Researcher: The target is a transcriptional regulator from Xanthomonadales, possibly just one domain of it: MTNKDSLKKAISLAGGQRRLAAALGIKQPSISEWLKRGQVPVERVARVTQITGMTREELRPDIFGLGEPMDRKRGKAA

The starting antibody Fv, numbered sequentially along each chain, is: VH: QVQLQESGPGLVAPSQSLSITCTVSGFSLTDYPVNWVRQPPGKGLEWLGMIFIDGYTVYNSALKSRLSISKDNSKSQVFLKMNSLHTDDTARYYCARLKDSSFDYWGQGTTLTVSS VL: DIVLTQSPASLSASVGETVTITCRASGNIFNSLAWYQQKQGKSPQLLVYYASRLADGVPSRFSGSGSGTQYSLKINSLQPEDFGSYYCQHLFQLPWTFGGGTKLEIK

Predicted structure:
Amino acid sequence: MTNKDSLKKAISLAGGQRRLAAALGIKQPSISEWLKRGQVPVERVARVTQITGMTREELRPDIFGLGEPMDRKRGKAA
Amino acid sequence: QVQLQESGPGLVAPSQSLSITCTVSGFSLTDYPVNWVRQPPGKGLEWLGMIFIDGYTVYNSALKSRLSISKDNSKSQVFLKMNSLHTDDTARYYCARLKDSSFDYWGQGTTLTVSS
Amino acid sequence: DIVLTQSPASLSASVGETVTITCRASGNIFNSLAWYQQKQGKSPQLLVYYASRLADGVPSRFSGSGSGTQYSLKINSLQPEDFGSYYCQHLFQLPWTFGGGTKLEIK
Repeated sequence: MTNKDSLKKAISLAGGQRRLAAALGIKQPSISEWLKRGQVPVERVARVTQITGMTREELRPDIFGLGEPMDRKRGKAA
Repeated sequence: QVQLQESGPGLVAPSQSLSITCTVSGFSLTDYPVNWVRQPPGKGLEWLGMIFIDGYTVYNSALKSRLSISKDNSKSQVFLKMNSLHTDDTARYYCARLKDSSFDYWGQGTTLTVSS
Repeated sequence: DIVLTQSPASLSASVGETVTITCRASGNIFNSLAWYQQKQGKSPQLLVYYASRLADGVPSRFSGSGSGTQYSLKINSLQPEDFGSYYCQHLFQLPWTFGGGTKLEIK
């Protein structure tokens, strides 16, 4: 699942762009800008996980994903 | 410490309405959605619906016409209402917190029996 | 709606054995799958989230695996307290549905 697909899922779970923006305390055009960039901004991930119930790994797999990078961070890459 | 506790009427007659209250502690209803799940005796789990932190609700489509979920953030309470009860609604009813694509904490559940 | 097919429906095993329970989804759920344990007369308890992450306090003899449409819960070296029912649940798209359950009984 791409970062953009995860953002679309988050929007759907929140009940739309306007509702997601309201839950975050931001303006709806900010959600439109996230869609243009194809991702949830990293500083918003924590709150979006609370709003939608999604994991950090779902929202930003490039940063928090289950690929090799996350295990390297916990125990350092071997 | 996170806790959820359901309370309800126990026994109701068919065609009447159900109200169950989920009282939460150790977290704010403005920070996490809460879900309702039921389990008929000896059977599996059925998701009923969810209320989001902003009050938006979604429901199991099979039951949507009879269900209403609401909450009072200041009282830390979530409410499940179900109309037009029938004996098939006999079940244990749970509330659960949504986190990390899972229900990480559940109440102990409250039993509803629908009988004449 | 995504349907979860859980197998086996029931399973008898001895303490010390290793068992595997499977959960198959009718469409890709992208690891958005949780496993729950329910002991007789108790509420469900989270074991695994996001297909493979152990919840806090869950013994390491439990492990989840899988991707796409096929997922498994493995219990190594069964203990007496592991007997009960197990449910998978997907949380990919609404509605969120549960598998039919697997009852794990002592042999």

Modeller: All structures and outcomes here are computational predictions, not measurements.

Researcher: What does heavy F52A do to target engagement?

Modeller: It is predicted to strengthen it. In CDR-H2, F52 rests against target L13, whereas alanine makes no lasting contact. Losing a contact doesn't explain a gain, though the ring may crowd this spot. This mutant becomes the reference.

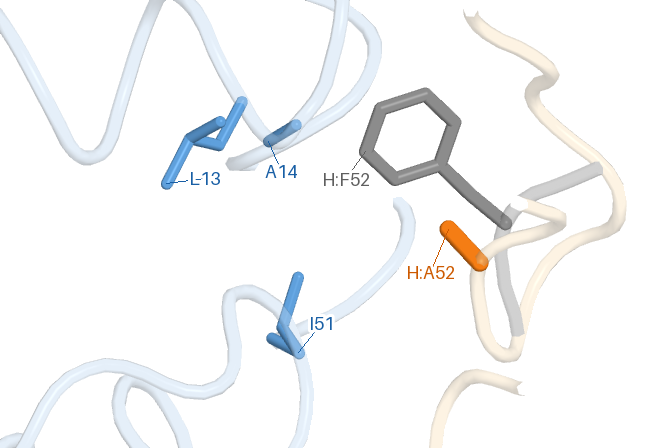
Heavy F52A beside target L13, A14 and I51, with the old side chain gray, the new one orange and target residues blue. Throughout, dashed lines are the polar contacts of just the one model drawn; the text goes by what most predictions agree on, which may be fewer bonds.

Researcher: Is heavy L98F a good or bad idea for binding?

Modeller: Bad; predicted binding drops sharply. L98 in CDR-H3 lies against target G53, and with phenylalanine the complex cannot be modelled reliably. Glycine lets a partner approach its backbone closely, perhaps leaving no room for a rigid ring. Leucine stays.

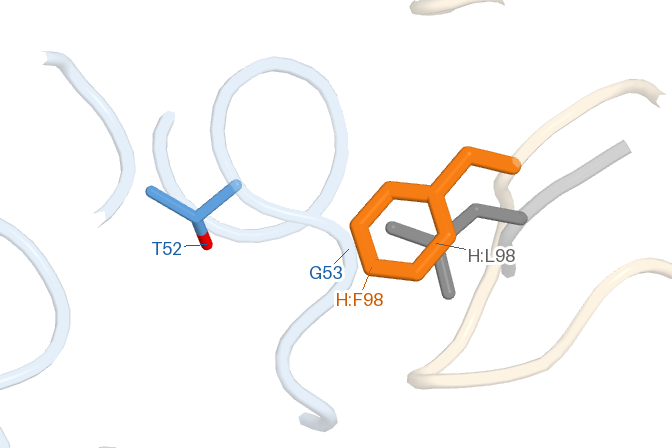
Heavy L98F with target T52 and G53.

Researcher: Is complex formation favoured or disfavoured by heavy I53Q?

Modeller: Strongly disfavoured, in the prediction. I53 in CDR-H2 makes a hydrophobic contact with target I51, while the glutamine mutant finds no dependable placement. A polar amide probably suits that greasy surface poorly, so the reference stands.

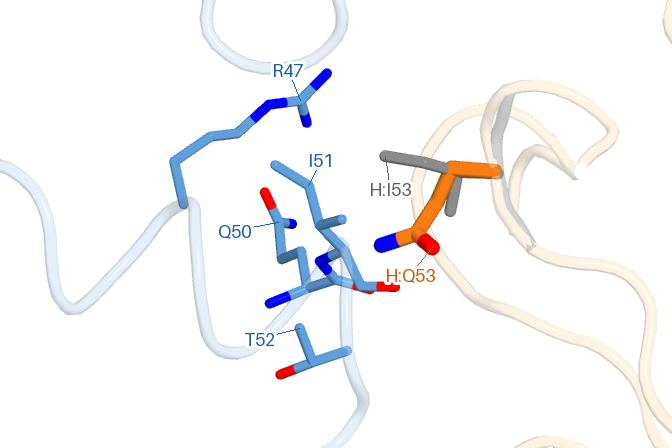
Heavy I53Q laid onto the reference pose, with target R47, Q50, I51 and T52.

Researcher: Do heavy I53P and light W96F together make the binder less effective?

Modeller: No, it is predicted to be more effective. Proline keeps the nonpolar contact with target I51, and phenylalanine in CDR-L3 meets target L13 as tryptophan does. Heavy T30 also regains a backbone hydrogen bond to target R47, seen in the starting design. Proline may stiffen its loop, but neither change can be credited alone. Both enter the reference.

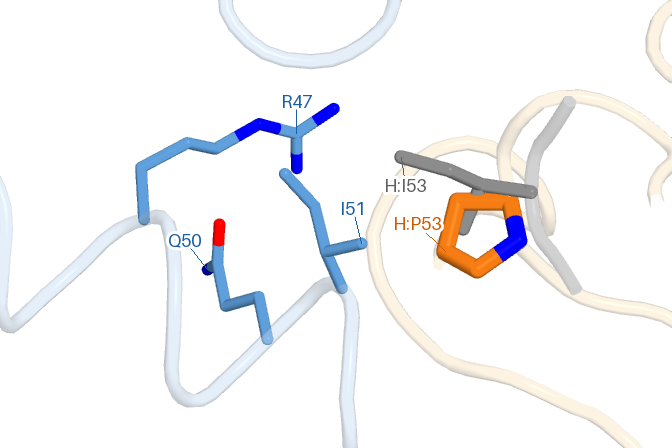
Heavy I53P with target R47, Q50 and I51.

Researcher: Does light Q93N reduce affinity?

Modeller: No, predicted affinity is about the same. Neither amide at this CDR-L3 position holds a contact with the target, so shortening it probably matters little. The reference keeps glutamine.

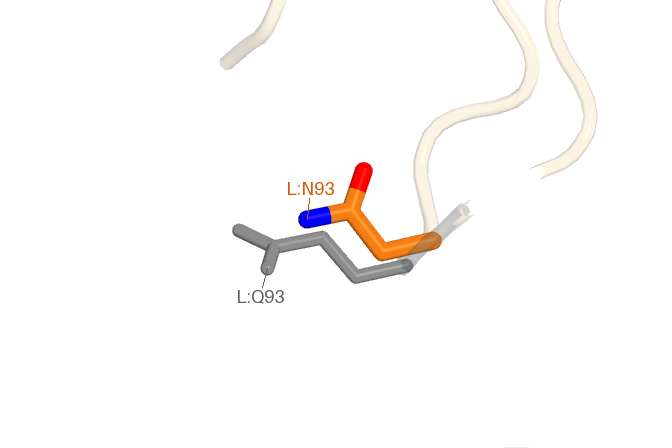
Light Q93N, with no target residue close enough to draw.

Researcher: What follows for engagement from light L94Y with light F96Y?

Modeller: Stronger engagement is predicted. Like leucine, Y94 leans on target L13, but it also hydrogen bonds to that residue's backbone. Y96 only grazes target L13 and T52, giving up phenylalanine's closer contact, and light L91 and F92 lose their backbone hydrogen bonds to target K9. The new bond may outweigh those losses, though the changes aren't separated. Both are carried forward.

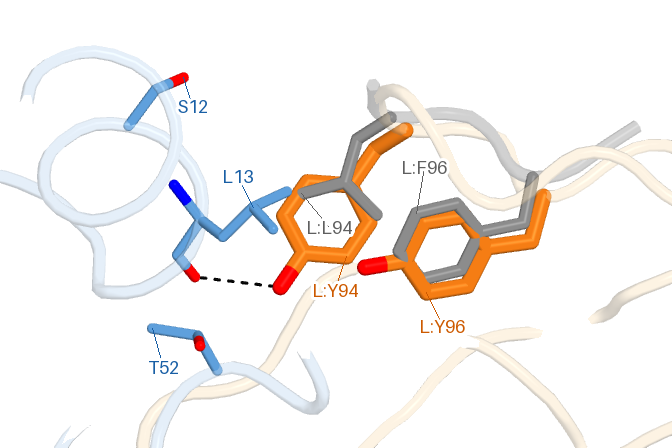
Light L94Y and F96Y with target S12, L13 and T52.

Researcher: Heavy Y56I plus heavy S101K: good idea or bad?

Modeller: Bad, with a large fall in predicted binding and no trustworthy arrangement of the complex. Y56 in CDR-H2 covers target A14, G15 and R19. S101 in CDR-H3 bonds backbone to backbone with target G53 and hydrogen bonds to E58. Isoleucine lacks the broad ring, and lysine may be too long despite the nearby acid. Either could be responsible, and neither is kept.

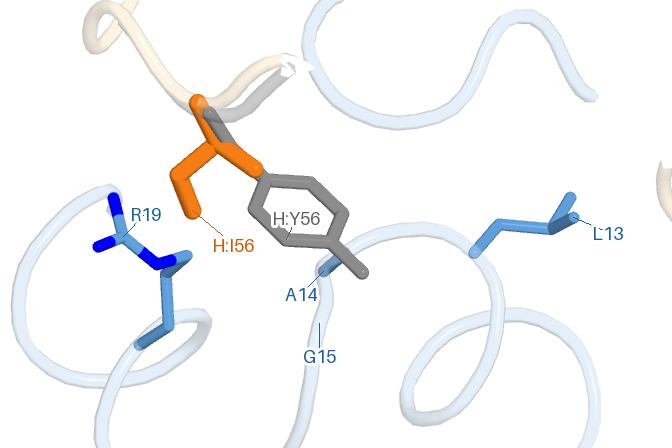
Heavy Y56I laid onto the reference pose, with target L13, A14, G15 and R19.

Researcher: Does light Y50N favour or disfavour the complex?

Modeller: Neither; predicted formation is essentially unaffected. Y50 in CDR-L2 sits against target T55 and E58, while asparagine hydrogen bonds to T55. On this polar patch, the bond plausibly makes up for the ring. Tyrosine stays.

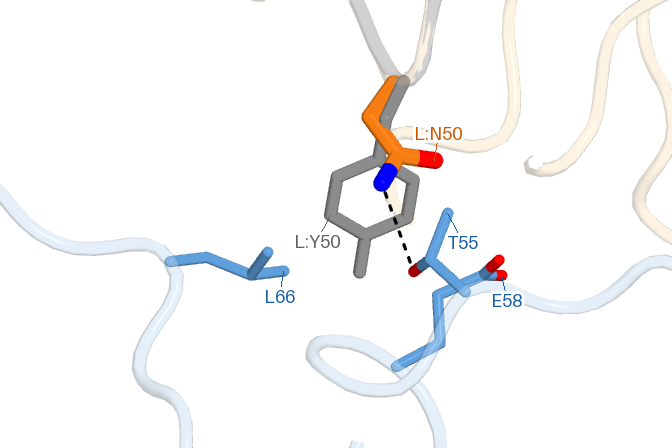
Light Y50N with target T55, E58 and L66.

Researcher: Does heavy P33D render the binder less effective?

Modeller: Yes, far less, by prediction. P33 in CDR-H1 only brushes target Q50 and I51, yet aspartate leaves the binding mode uncertain. So light a contact explains little; proline may shape the loop, or a charge may be costly beside I51. The reference is unchanged.

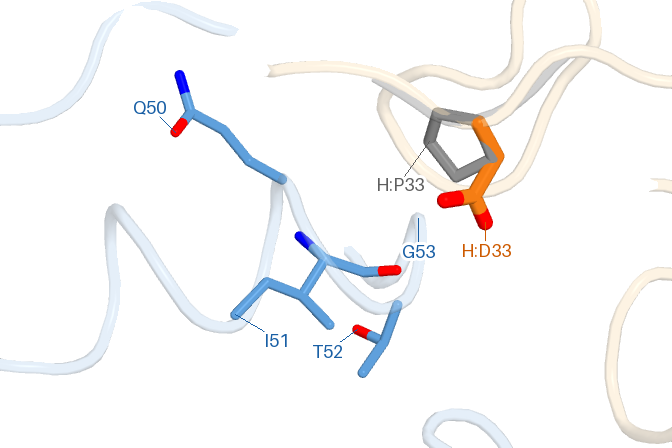
Heavy P33D laid onto the reference pose, with target Q50, I51, T52 and G53.

Researcher: Does light Y49V lower affinity?

Modeller: No, computed affinity holds roughly steady. This framework position has no persistent target contact with either residue. Neighbouring light Y50 loses its contact with target T55, apparently at little cost. Valine isn't adopted.

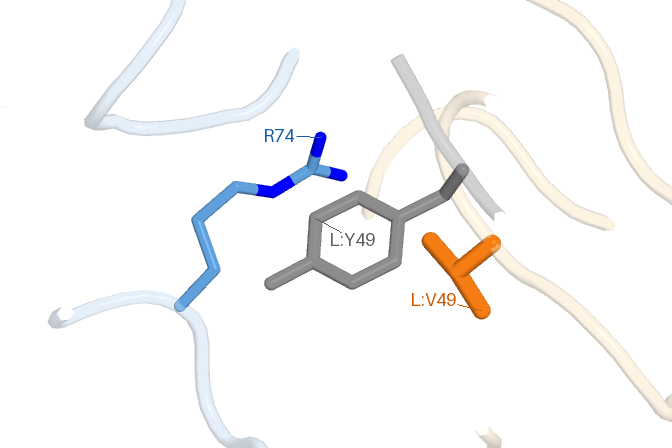
Light Y49V with target R74.

Researcher: And what is the consequence of light Y49T?

Modeller: Probably no change in predicted engagement. Threonine likewise stays clear of the target. Light Y96 settles against target L13 while heavy S101 loses its hydrogen bond to target E58, shifts that may offset each other. The reference retains Y49.

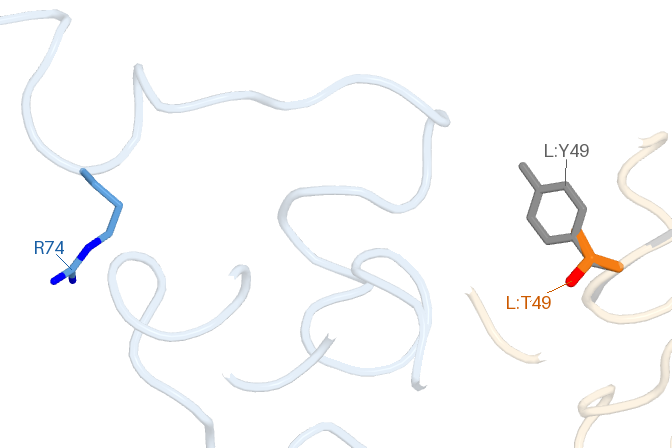
Light Y49T with target R74.

Researcher: Is heavy P53I with light Y94P a good or bad idea?

Modeller: Bad; modelled binding falls steeply. Isoleucine still meets target I51, and P94 still touches target L13, but tyrosine's hydrogen bond to the L13 backbone is gone. Heavy D54 loses contact with target A23, while light F92 recovers its backbone bond to target K9. Isoleucine is tolerated in earlier designs, which casts suspicion on Y94P without isolating it. Both are dropped.

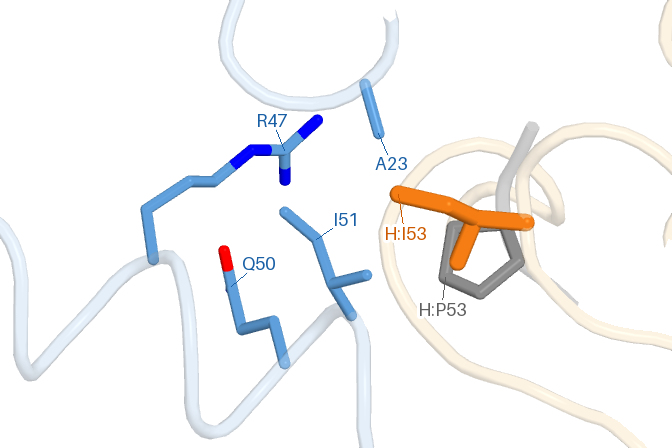
Heavy P53I with target A23, R47, Q50 and I51.

Researcher: Do light F92L and light Y94L favour or disfavour complex formation?

Modeller: They are predicted to disfavour it heavily. F92 in CDR-L3 lies against target M1 and K9; leucine instead makes a backbone hydrogen bond to K9, as does light L91. L94 touches target L13 without the hydrogen bond. Heavy P33 closes on target I51, and heavy D54 again leaves target A23. Losing either ring could matter, and the restored K9 bonds evidently don't compensate. The reference stands.

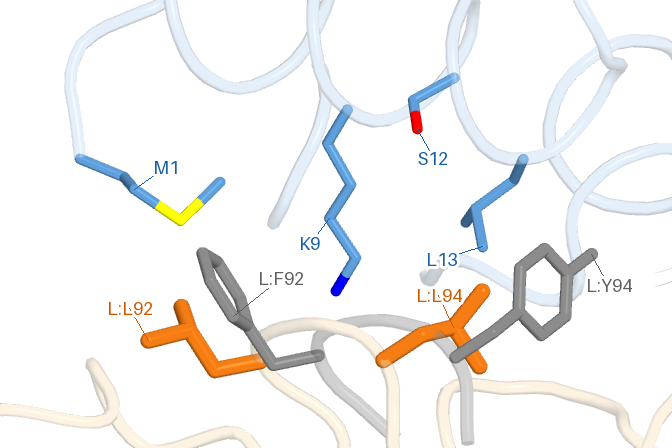
Light F92L and Y94L with target M1, K9, S12 and L13.

Researcher: Does light F30M with light Y49T make the binder less effective?

Modeller: No, it is expected to bind about equally well. Methionine in CDR-L1 preserves phenylalanine's contact with target M1, suggesting that another sizeable hydrophobic side chain suffices. T49 again has no stable contact. Neither is carried forward.

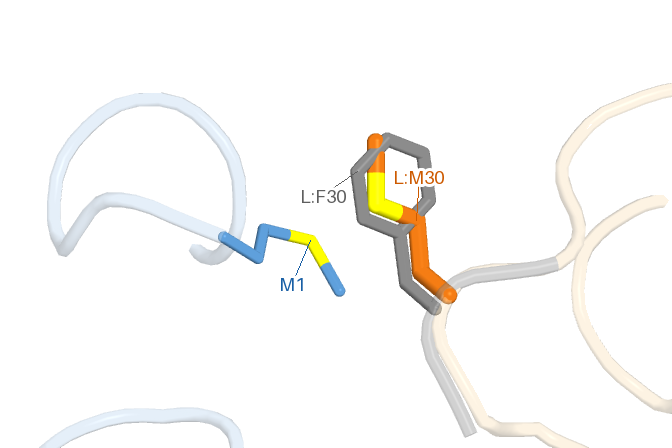
Light F30M with target M1.

Researcher: Do heavy S101F and light S32N reduce affinity?

Modeller: Yes, predicted affinity drops greatly, and the mutant has no reliable docking. S101 hydrogen bonds to target G53 and E58, while S32 in CDR-L1 just skims target K9 and E58. Both replacements are larger and may crowd the site. That would also fit the mutant carrying heavy S101K, though position 101 never changes alone. Both serines stay.

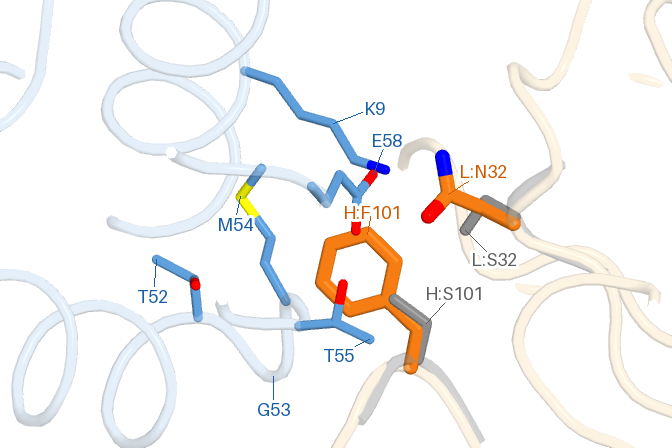
Heavy S101F and light S32N laid onto the reference pose, with target K9, T52, G53, M54, T55 and E58.

Researcher: Which design is best overall?

Modeller: The one with heavy F52A and I53P and light L94Y and W96Y, the last reached through phenylalanine. It is predicted to bind far better than the start, with a confidently modelled interface: VH: QVQLQESGPGLVAPSQSLSITCTVSGFSLTDYPVNWVRQPPGKGLEWLGMIAPDGYTVYNSALKSRLSISKDNSKSQVFLKMNSLHTDDTARYYCARLKDSSFDYWGQGTTLTVSS VL: DIVLTQSPASLSASVGETVTITCRASGNIFNSLAWYQQKQGKSPQLLVYYASRLADGVPSRFSGSGSGTQYSLKINSLQPEDFGSYYCQHLFQYPYTFGGGTKLEIK

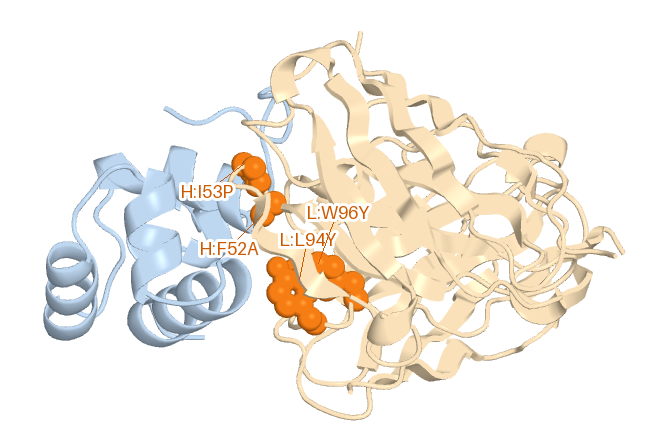
The final complex, target pale blue and binder pale orange, with side chains that differ from the start as orange spheres.

Researcher: What does this target want from a binder?

Modeller: The predictions favour nonpolar contacts framed by salt bridges. Around target L13, they favour small alanine at heavy 52 and tyrosine at light 94, which also bonds to the backbone, in company with light Y96. Target I51 suits a nonpolar partner at heavy 53, with proline in the best design. At target G53, heavy L98 fits closely while heavy D100 and S101 supply backbone hydrogen bonds.

The rings of heavy Y56, over target A14, G15 and R19, and light F92, over target M1 and K9, look worth keeping, though neither is changed alone. Salt bridges join heavy D31 to target R47, heavy D54 to target R19, and light R53 to target E57; their importance is untested.

Light 30, 49, 50 and 93 tolerate the substitutions tried. The predictions argue against a ring at heavy 98, glutamine at heavy 53 and aspartate at heavy 33 and, less certainly, against enlarging heavy S101 or giving up light Y94.